Engineer: The target is a bacterial TIR-like domain-containing protein, possibly just one domain of it: MATRSRVFSSVDYDNDKNYQNLLRAWNKNPEFEFTWNETSPSEAIDSRNADAIKATLSRMINEATHFLCIVGKSTAKSRWVDWEIRKAIELKKKLVGVKIDRDNTTPNALLNAGASWAMSFSQEAILKALKGV

The starting design is an 88-residue minibinder: MMTMREWVEEFAEETVRLAQAGDALFTRTLIRSIVESKASNANKIELLRVLLEAVKEREREARSRRERREYRRLRREIERNIRRLERQ

The two are predicted to dock like this:
């Protein structure tokens, strides 16, 4: 019995947004097996709008069953992605990481957090990782 | 609910935008996305042909020999996938 996952995706938007856009394009396919929530603002985490943004992100993460981090070359340095991972851990979401390149640095918050991993950005690897948690 | 035909048409348009915006690594991801989809072989071939034209343009516009070689390899990979799908 296949169950659709409600997935919150986190991405270093300025550098890797194309991969998130590809996931959205996949999700429009009527035969695709998961539902997707949108993610990561471009604003600095310490900005005047940060509290409102964090409240919105917390609600969106809490509504998901899974948290999926898209890991590009600079993702481990993103303060917004770091905050989102830590929030997902706090909210006890099922954690999935996707390495755009297998050599990309794992964000510190995902180390030893029990995440399932796709080591390439492919539909098959991502679906397997989502089902593995 | 979007039909498969409507999805193919929208994804074709998005494929052009994504291929133009991304680099060679992303373009390989795009090829794989089409090949691994649940669409029919005919729909996959249609999408791959749209991607092929975008990749041919990137090959022609390449600014270095390395970049041109990368896109030539991608073009040939797309062509191989089309031939494989036509045989199935």
């Amino acid at each position: 019995m296949a169950t659709r996952s409600r997935v919150f995706s986190s991405v270093d938007y300025d550098n890797d947004k194309n991969y998130q856009n590809l996931l959205r394009a996949w999700n429009k396919n009527p035969e695709f097996e998961f539902t997707w929530n949108e993610t990561s603002p471009s604003e600095a985490i310490d900005s005047r709008n940060a509290d409102a943004i964090k409240a919105t992100l917390s609600r969106m993460i809490n509504e998901a069953t899974h948290f999926l981090c898209i890991v590009g070359k600079s993702t481990a340095k993103s303060r917004w992605v770091d905050w989102e991972i830590r929030k997902a851990i706090e909210l006890k979401k099922k954690l999935v990481g996707v390495k755009i390149d297998r050599d990309n640095t794992t964000p510190n918050a995902l180390l030893n957090a029990g995440a399932s991993w796709a080591m390439s950005f492919s539909q098959e690897a991502i679906l397997k990782a989502l089902k593995g948690v | 609910m979007m039909t498969m035909r409507e999805w193919v048409e929208e994804f074709a348009e998005e494929t052009v935008r994504l291929a133009q915006a991304g680099d060679a690594l992303f373009t390989r991801t795009l090829i794989r996305s089409i090949v691994e989809s649940k669409a029919s072989n005919a729909n996959k071939i249609e999408l791959l042909r749209v991607l092929l034209e975008a990749v041919k343009e990137r090959e022609r516009e390449a600014r270095s020999r390395r970049e041109r070689r990368e896109y030539r390899r991608l073009r040939r990979e797309i062509e191989r996938n089309i031939r494989r799908l036509e045989r199935q």

Where do they meet?

Analyst: The structures here are computed, and each effect on binding comes from a calculated interface score rather than an experiment. The site includes a target helix bearing N18, Y19, L22, A25, W26 and K28, the loop after it, and the stretch from F121 to E124.

On the binder's first helix, W7 hydrogen-bonds to the backbone of target A25, E10 forms a salt bridge with target K28, and F11 lies against target L22, A25 and W26. On its second, F26 and L30 meet target L22, T29 rests on target Y19 and F121, and S33 hydrogen-bonds to target W26.

Engineer: What does E36->Y do in the binder's second helix?

Analyst: The mutant scores about level with the start, which stays. The glutamate hydrogen-bonds to the backbone of target Q123 but sits near the like-charged target E124. Tyrosine makes no lasting contact, so losing the bond and relieving the repulsion may cancel out.

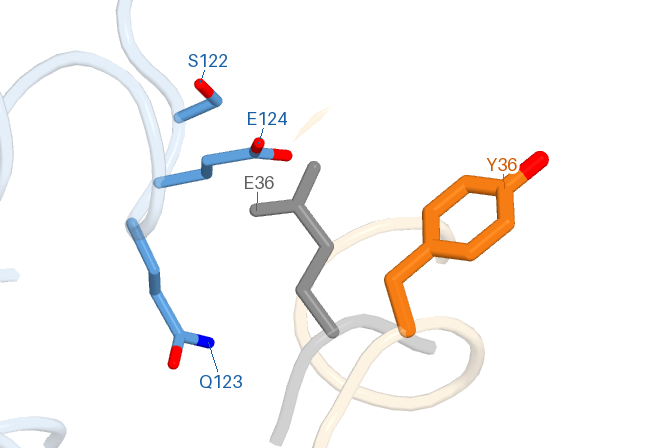
E36->Y beside target S122, Q123 and E124, with the old side chain gray, the new one orange and target residues blue. Here and below, any dashes link polar atoms that lie close in one sampled model; the discussion ignores those that don't recur across predictions.

Engineer: And F11->K/L30->W, one on each of those helices?

Analyst: That is a far poorer predicted binder, and it cannot be placed reliably on the target. Both original side chains cover target L22. A charge on that nonpolar surface could be costly, as could tryptophan's bulk, but the pair doesn't separate the two.

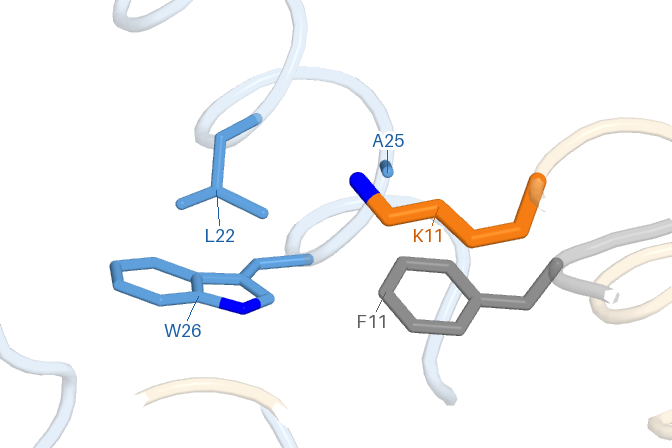
F11->K with target L22, A25 and W26.

Engineer: What about S37->D, in the loop after the second helix?

Analyst: The score is essentially unchanged, so serine stays. It only grazes target Q123, whereas aspartate hydrogen-bonds to it, and the backbone of binder A21 gains a bond to target N18. Such bonds may do little more than replace bonds to water.

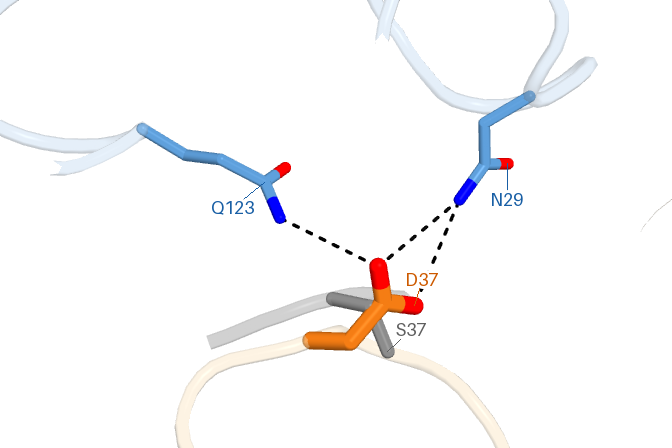
S37->D near target N29 and Q123.

Engineer: How does F26->Y fare?

Analyst: It scores below the starting design. Phenylalanine nestles against target N18, Y19 and L22, while the tyrosine mutant has no dependable pose. The added hydroxyl may be too long or too polar for the spot.

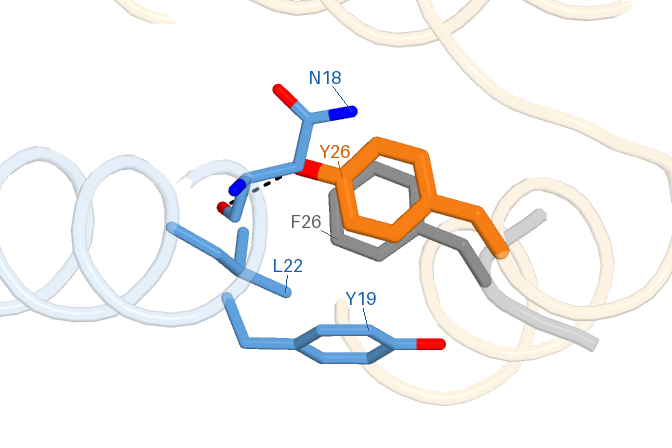
F26->Y with target N18, Y19 and L22.

Engineer: Take R32->E/E36->Q, both on the second helix.

Analyst: Predicted binding hardly moves, and neither is kept. Position 32 loses its contact with target S122, and Q36 merely brushes target Q123 and E124, while binder M4 picks up target P30. This edge seems tolerant in the starting design, although opposing effects could be hidden.

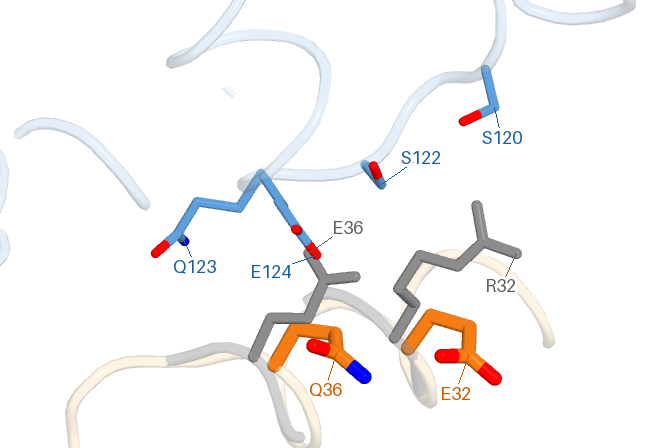
R32->E/E36->Q with target S120, S122, Q123 and E124.

Engineer: What happens with F26->S?

Analyst: The mutant falls far below the start, with no trustworthy placement. Serine is small and polar, and probably leaves bare the surface that the ring covers on target N18, Y19 and L22.

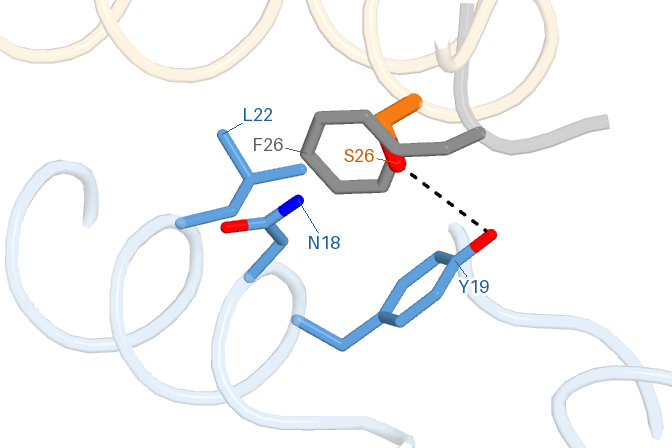
F26->S facing target N18, Y19 and L22.

Engineer: And L30->G, a turn further along?

Analyst: It is a much poorer predicted binder, again with an uncertain pose. Glycine removes the side chain that leans on target L22, and it also tends to destabilize helices. Either could account for the drop.

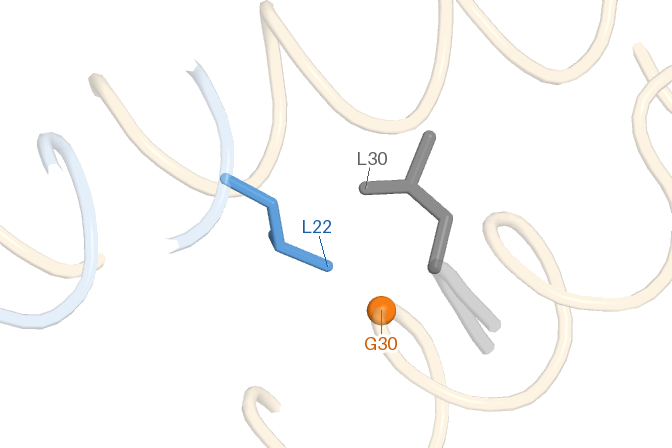
L30->G opposite target L22.

Engineer: What does L18->Y do on the first helix?

Analyst: It scores about the same as the start and isn't carried forward. Leucine rests on target N18, whereas tyrosine lies against target N21 and hydrogen-bonds to its backbone. Binder M4 and E36 also gain contacts, yet the rearrangement brings no net benefit.

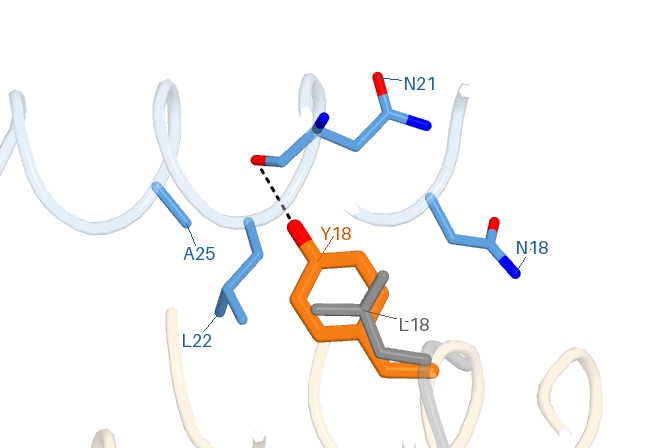
L18->Y among target N18, N21, L22 and A25.

Engineer: How about L25->Q, early in the second helix?

Analyst: This is a better predicted binder and becomes the best design so far. Leucine only skims target Y19 and I100, and glutamine does likewise while also nearing target D101. An amide may suit that partly polar rim, but these faint contacts don't really explain the gain.

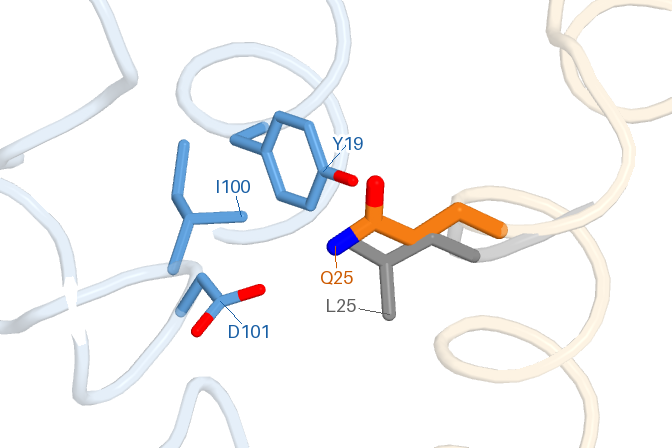
L25->Q near target Y19, I100 and D101.

Engineer: On that design, what does A21->Q do?

Analyst: It makes no appreciable difference to the score, so alanine remains. Either residue, on the first helix, makes only glancing contact with target N18. Elsewhere binder L18 gains contact with target N18, and binder R32 loses target S122.

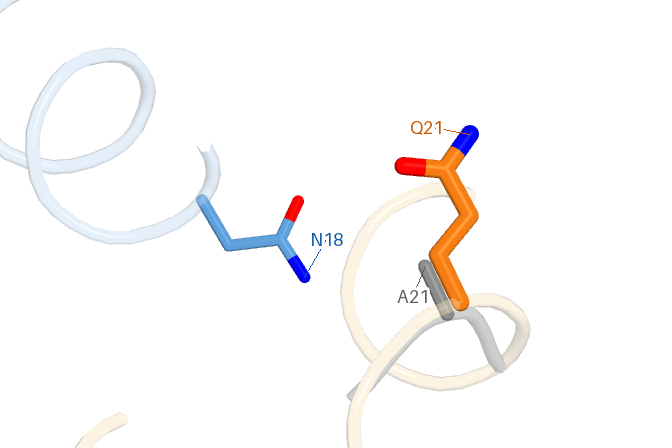
A21->Q beside target N18.

Engineer: What about F26->M?

Analyst: The mutant scores above the best design so far and replaces it. Methionine keeps the contacts with target N18 and Y19 but gives up target L22, while binder L18 settles against target N18. Given the tyrosine and serine results, the position seems to want a sizeable nonpolar group, and a flexible one may fit more easily than a ring.

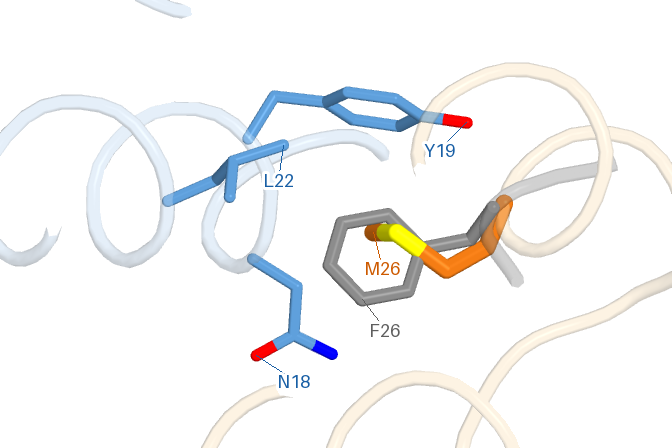
F26->M with target N18, Y19 and L22.

Engineer: And K38->P, in the loop?

Analyst: That gives a better predicted binder, and the proline joins Q25 and M26. Lysine forms a salt bridge with target E33 in the starting design, but by now holds no stable contact. Proline tucks against target N29, E31 and F32, and binder E36 gains a bond to the backbone of target Q123. The ring may both fill a recess and stiffen the loop.

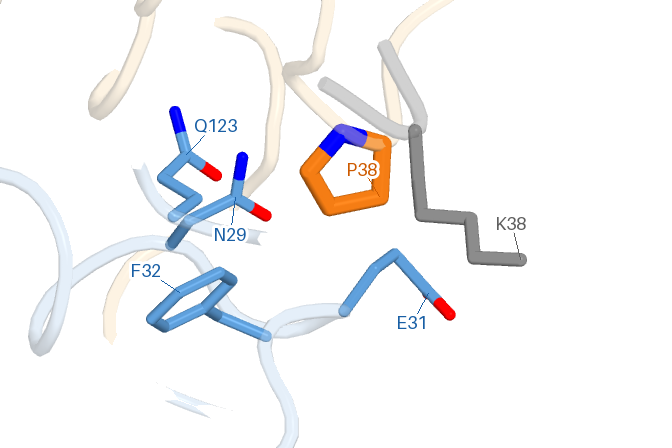
K38->P with target N29, E31, F32 and Q123, the old binder laid onto the new pose.

Engineer: With proline in place, what does E36->L do?

Analyst: It scores below the best design so far. Glutamate now hydrogen-bonds to the backbones of both target Q123 and E124, which leucine's side chain cannot do. Binder S33 gains a bond to target Q123, but binder P38 loses target N29. The glutamate seems to matter more here than in the starting design, where replacing it changes little.

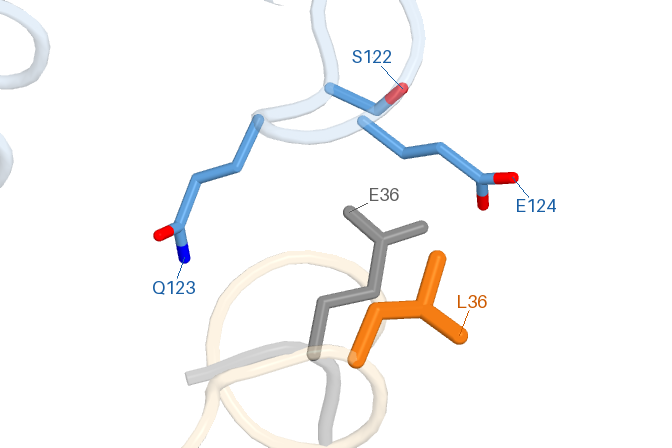
E36->L with target S122, Q123 and E124.

Engineer: What comes of T29->I/S37->H?

Analyst: Together they make a far poorer predicted binder, despite new contacts. Isoleucine adds target W26 to threonine's partners, target Y19 and F121, and histidine hydrogen-bonds to target N29. However, binder E36 loses its bonds to the target backbone, and binder M4 leaves target P30. The larger side chains may shift the binder, though neither can be singled out.

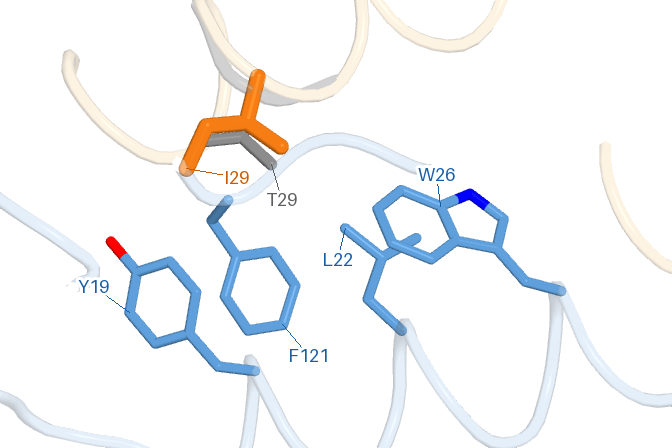
T29->I with target Y19, L22, W26 and F121.

Engineer: And E36->K, which reverses the charge near target E124?

Analyst: This mutant lands below the best design so far. Lysine hardly reaches target E124 and forms no salt bridge. The backbone bonds disappear, and binder P38 slips off target N29 and F32. As with leucine, those bonds appear to be worth more than removing the repulsion.

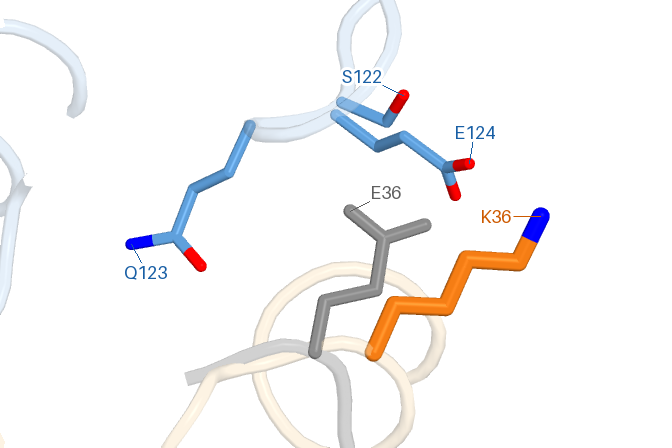
E36->K with target S122, Q123 and E124.

Engineer: What does L18->F do?

Analyst: It scores far below the best design so far. Leucine here touches target N18 and L22, while phenylalanine trades N18 for target N21. Farther off, binder E36 loses its bond to target Q123 and binder P38 loses target N29. The ring may nudge the binder out of place, but tyrosine is neutral in the starting design, so any penalty for rings would depend on context.

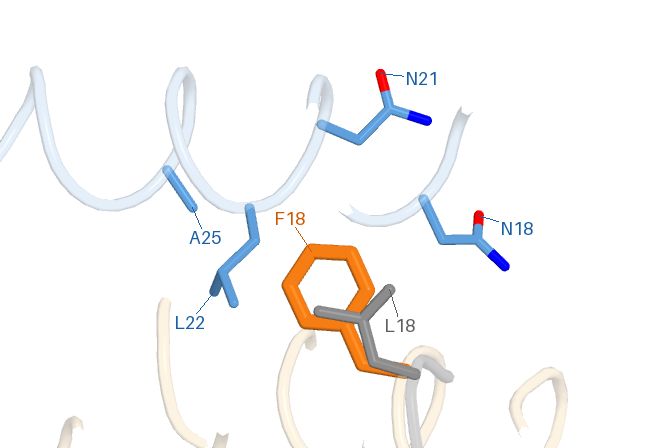
L18->F among target N18, N21, L22 and A25.

Engineer: How about L18->M/E86->Q?

Analyst: The pair yields a better predicted binder, and both mutations carry forward. Methionine retains target N18 and L22 and adds target N21, plausibly because its unbranched chain can bend along the helix. Position 86, on the binder's fourth helix, has no persistent target contact with either residue. That points toward the methionine, but no mutant isolates it.

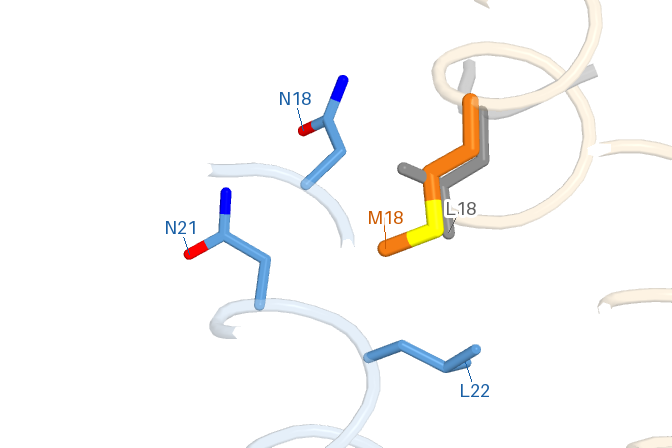
L18->M with target N18, N21 and L22.

Engineer: And M26->R?

Analyst: It is a much poorer predicted binder, so methionine stays. Arginine still lies on target Y19 and hydrogen-bonds to target N18 and the backbone of target N15. Yet binder M18 trades target N21 for Y19, binder Q25 loses its packing on target I100, and binder E36 loses its bond to target E124. A long, charged side chain seems to disturb a spot suited to nonpolar ones.

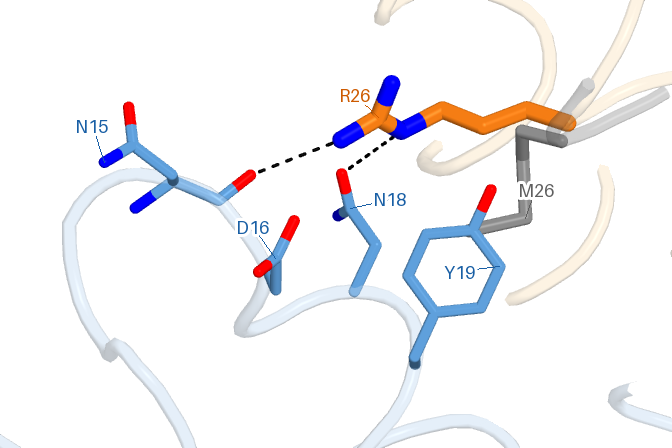
M26->R with target N15, D16, N18 and Y19.

Engineer: Which design comes out best overall?

Analyst: The one carrying L18->M/L25->Q/F26->M/K38->P/E86->Q. It scores far above the start, and its interface is confidently predicted, with binder Q25 now hydrogen-bonding to the backbone of target I100. Its sequence is: MMTMREWVEEFAEETVRMAQAGDAQMTRTLIRSIVESPASNANKIELLRVLLEAVKEREREARSRRERREYRRLRREIERNIRRLQRQ

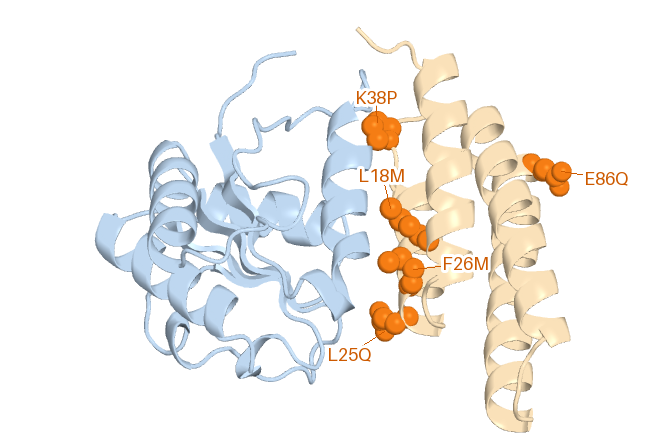
The whole final complex, with the target pale blue, the binder pale orange and side chains that differ from the start as orange spheres.

Engineer: So what does this target want from a binder?

Analyst: The predictions favor nonpolar cover along the target helix from N18 to W26. Binder F11 supplies some, and flexible methionines suit binder positions 18 and 26. Binder W7, E10 and S33 hold their polar contacts with target A25, K28 and W26 from start to finish, though no mutant tests them.

Around that core, they favor glutamine at binder position 25 beside target I100, and proline at 38 against the target loop from N29 to F32. With that proline present, they prefer glutamate at 36 to accept hydrogen bonds from the target backbone, despite the nearby negative charge.

They disfavor serine, tyrosine or arginine at binder position 26, glycine at 30, phenylalanine at 18, and the pairs F11->K/L30->W and T29->I/S37->H. A new hydrogen bond alone is a poor guide, since several mutants gain one and score no higher, or far lower when contacts elsewhere give way.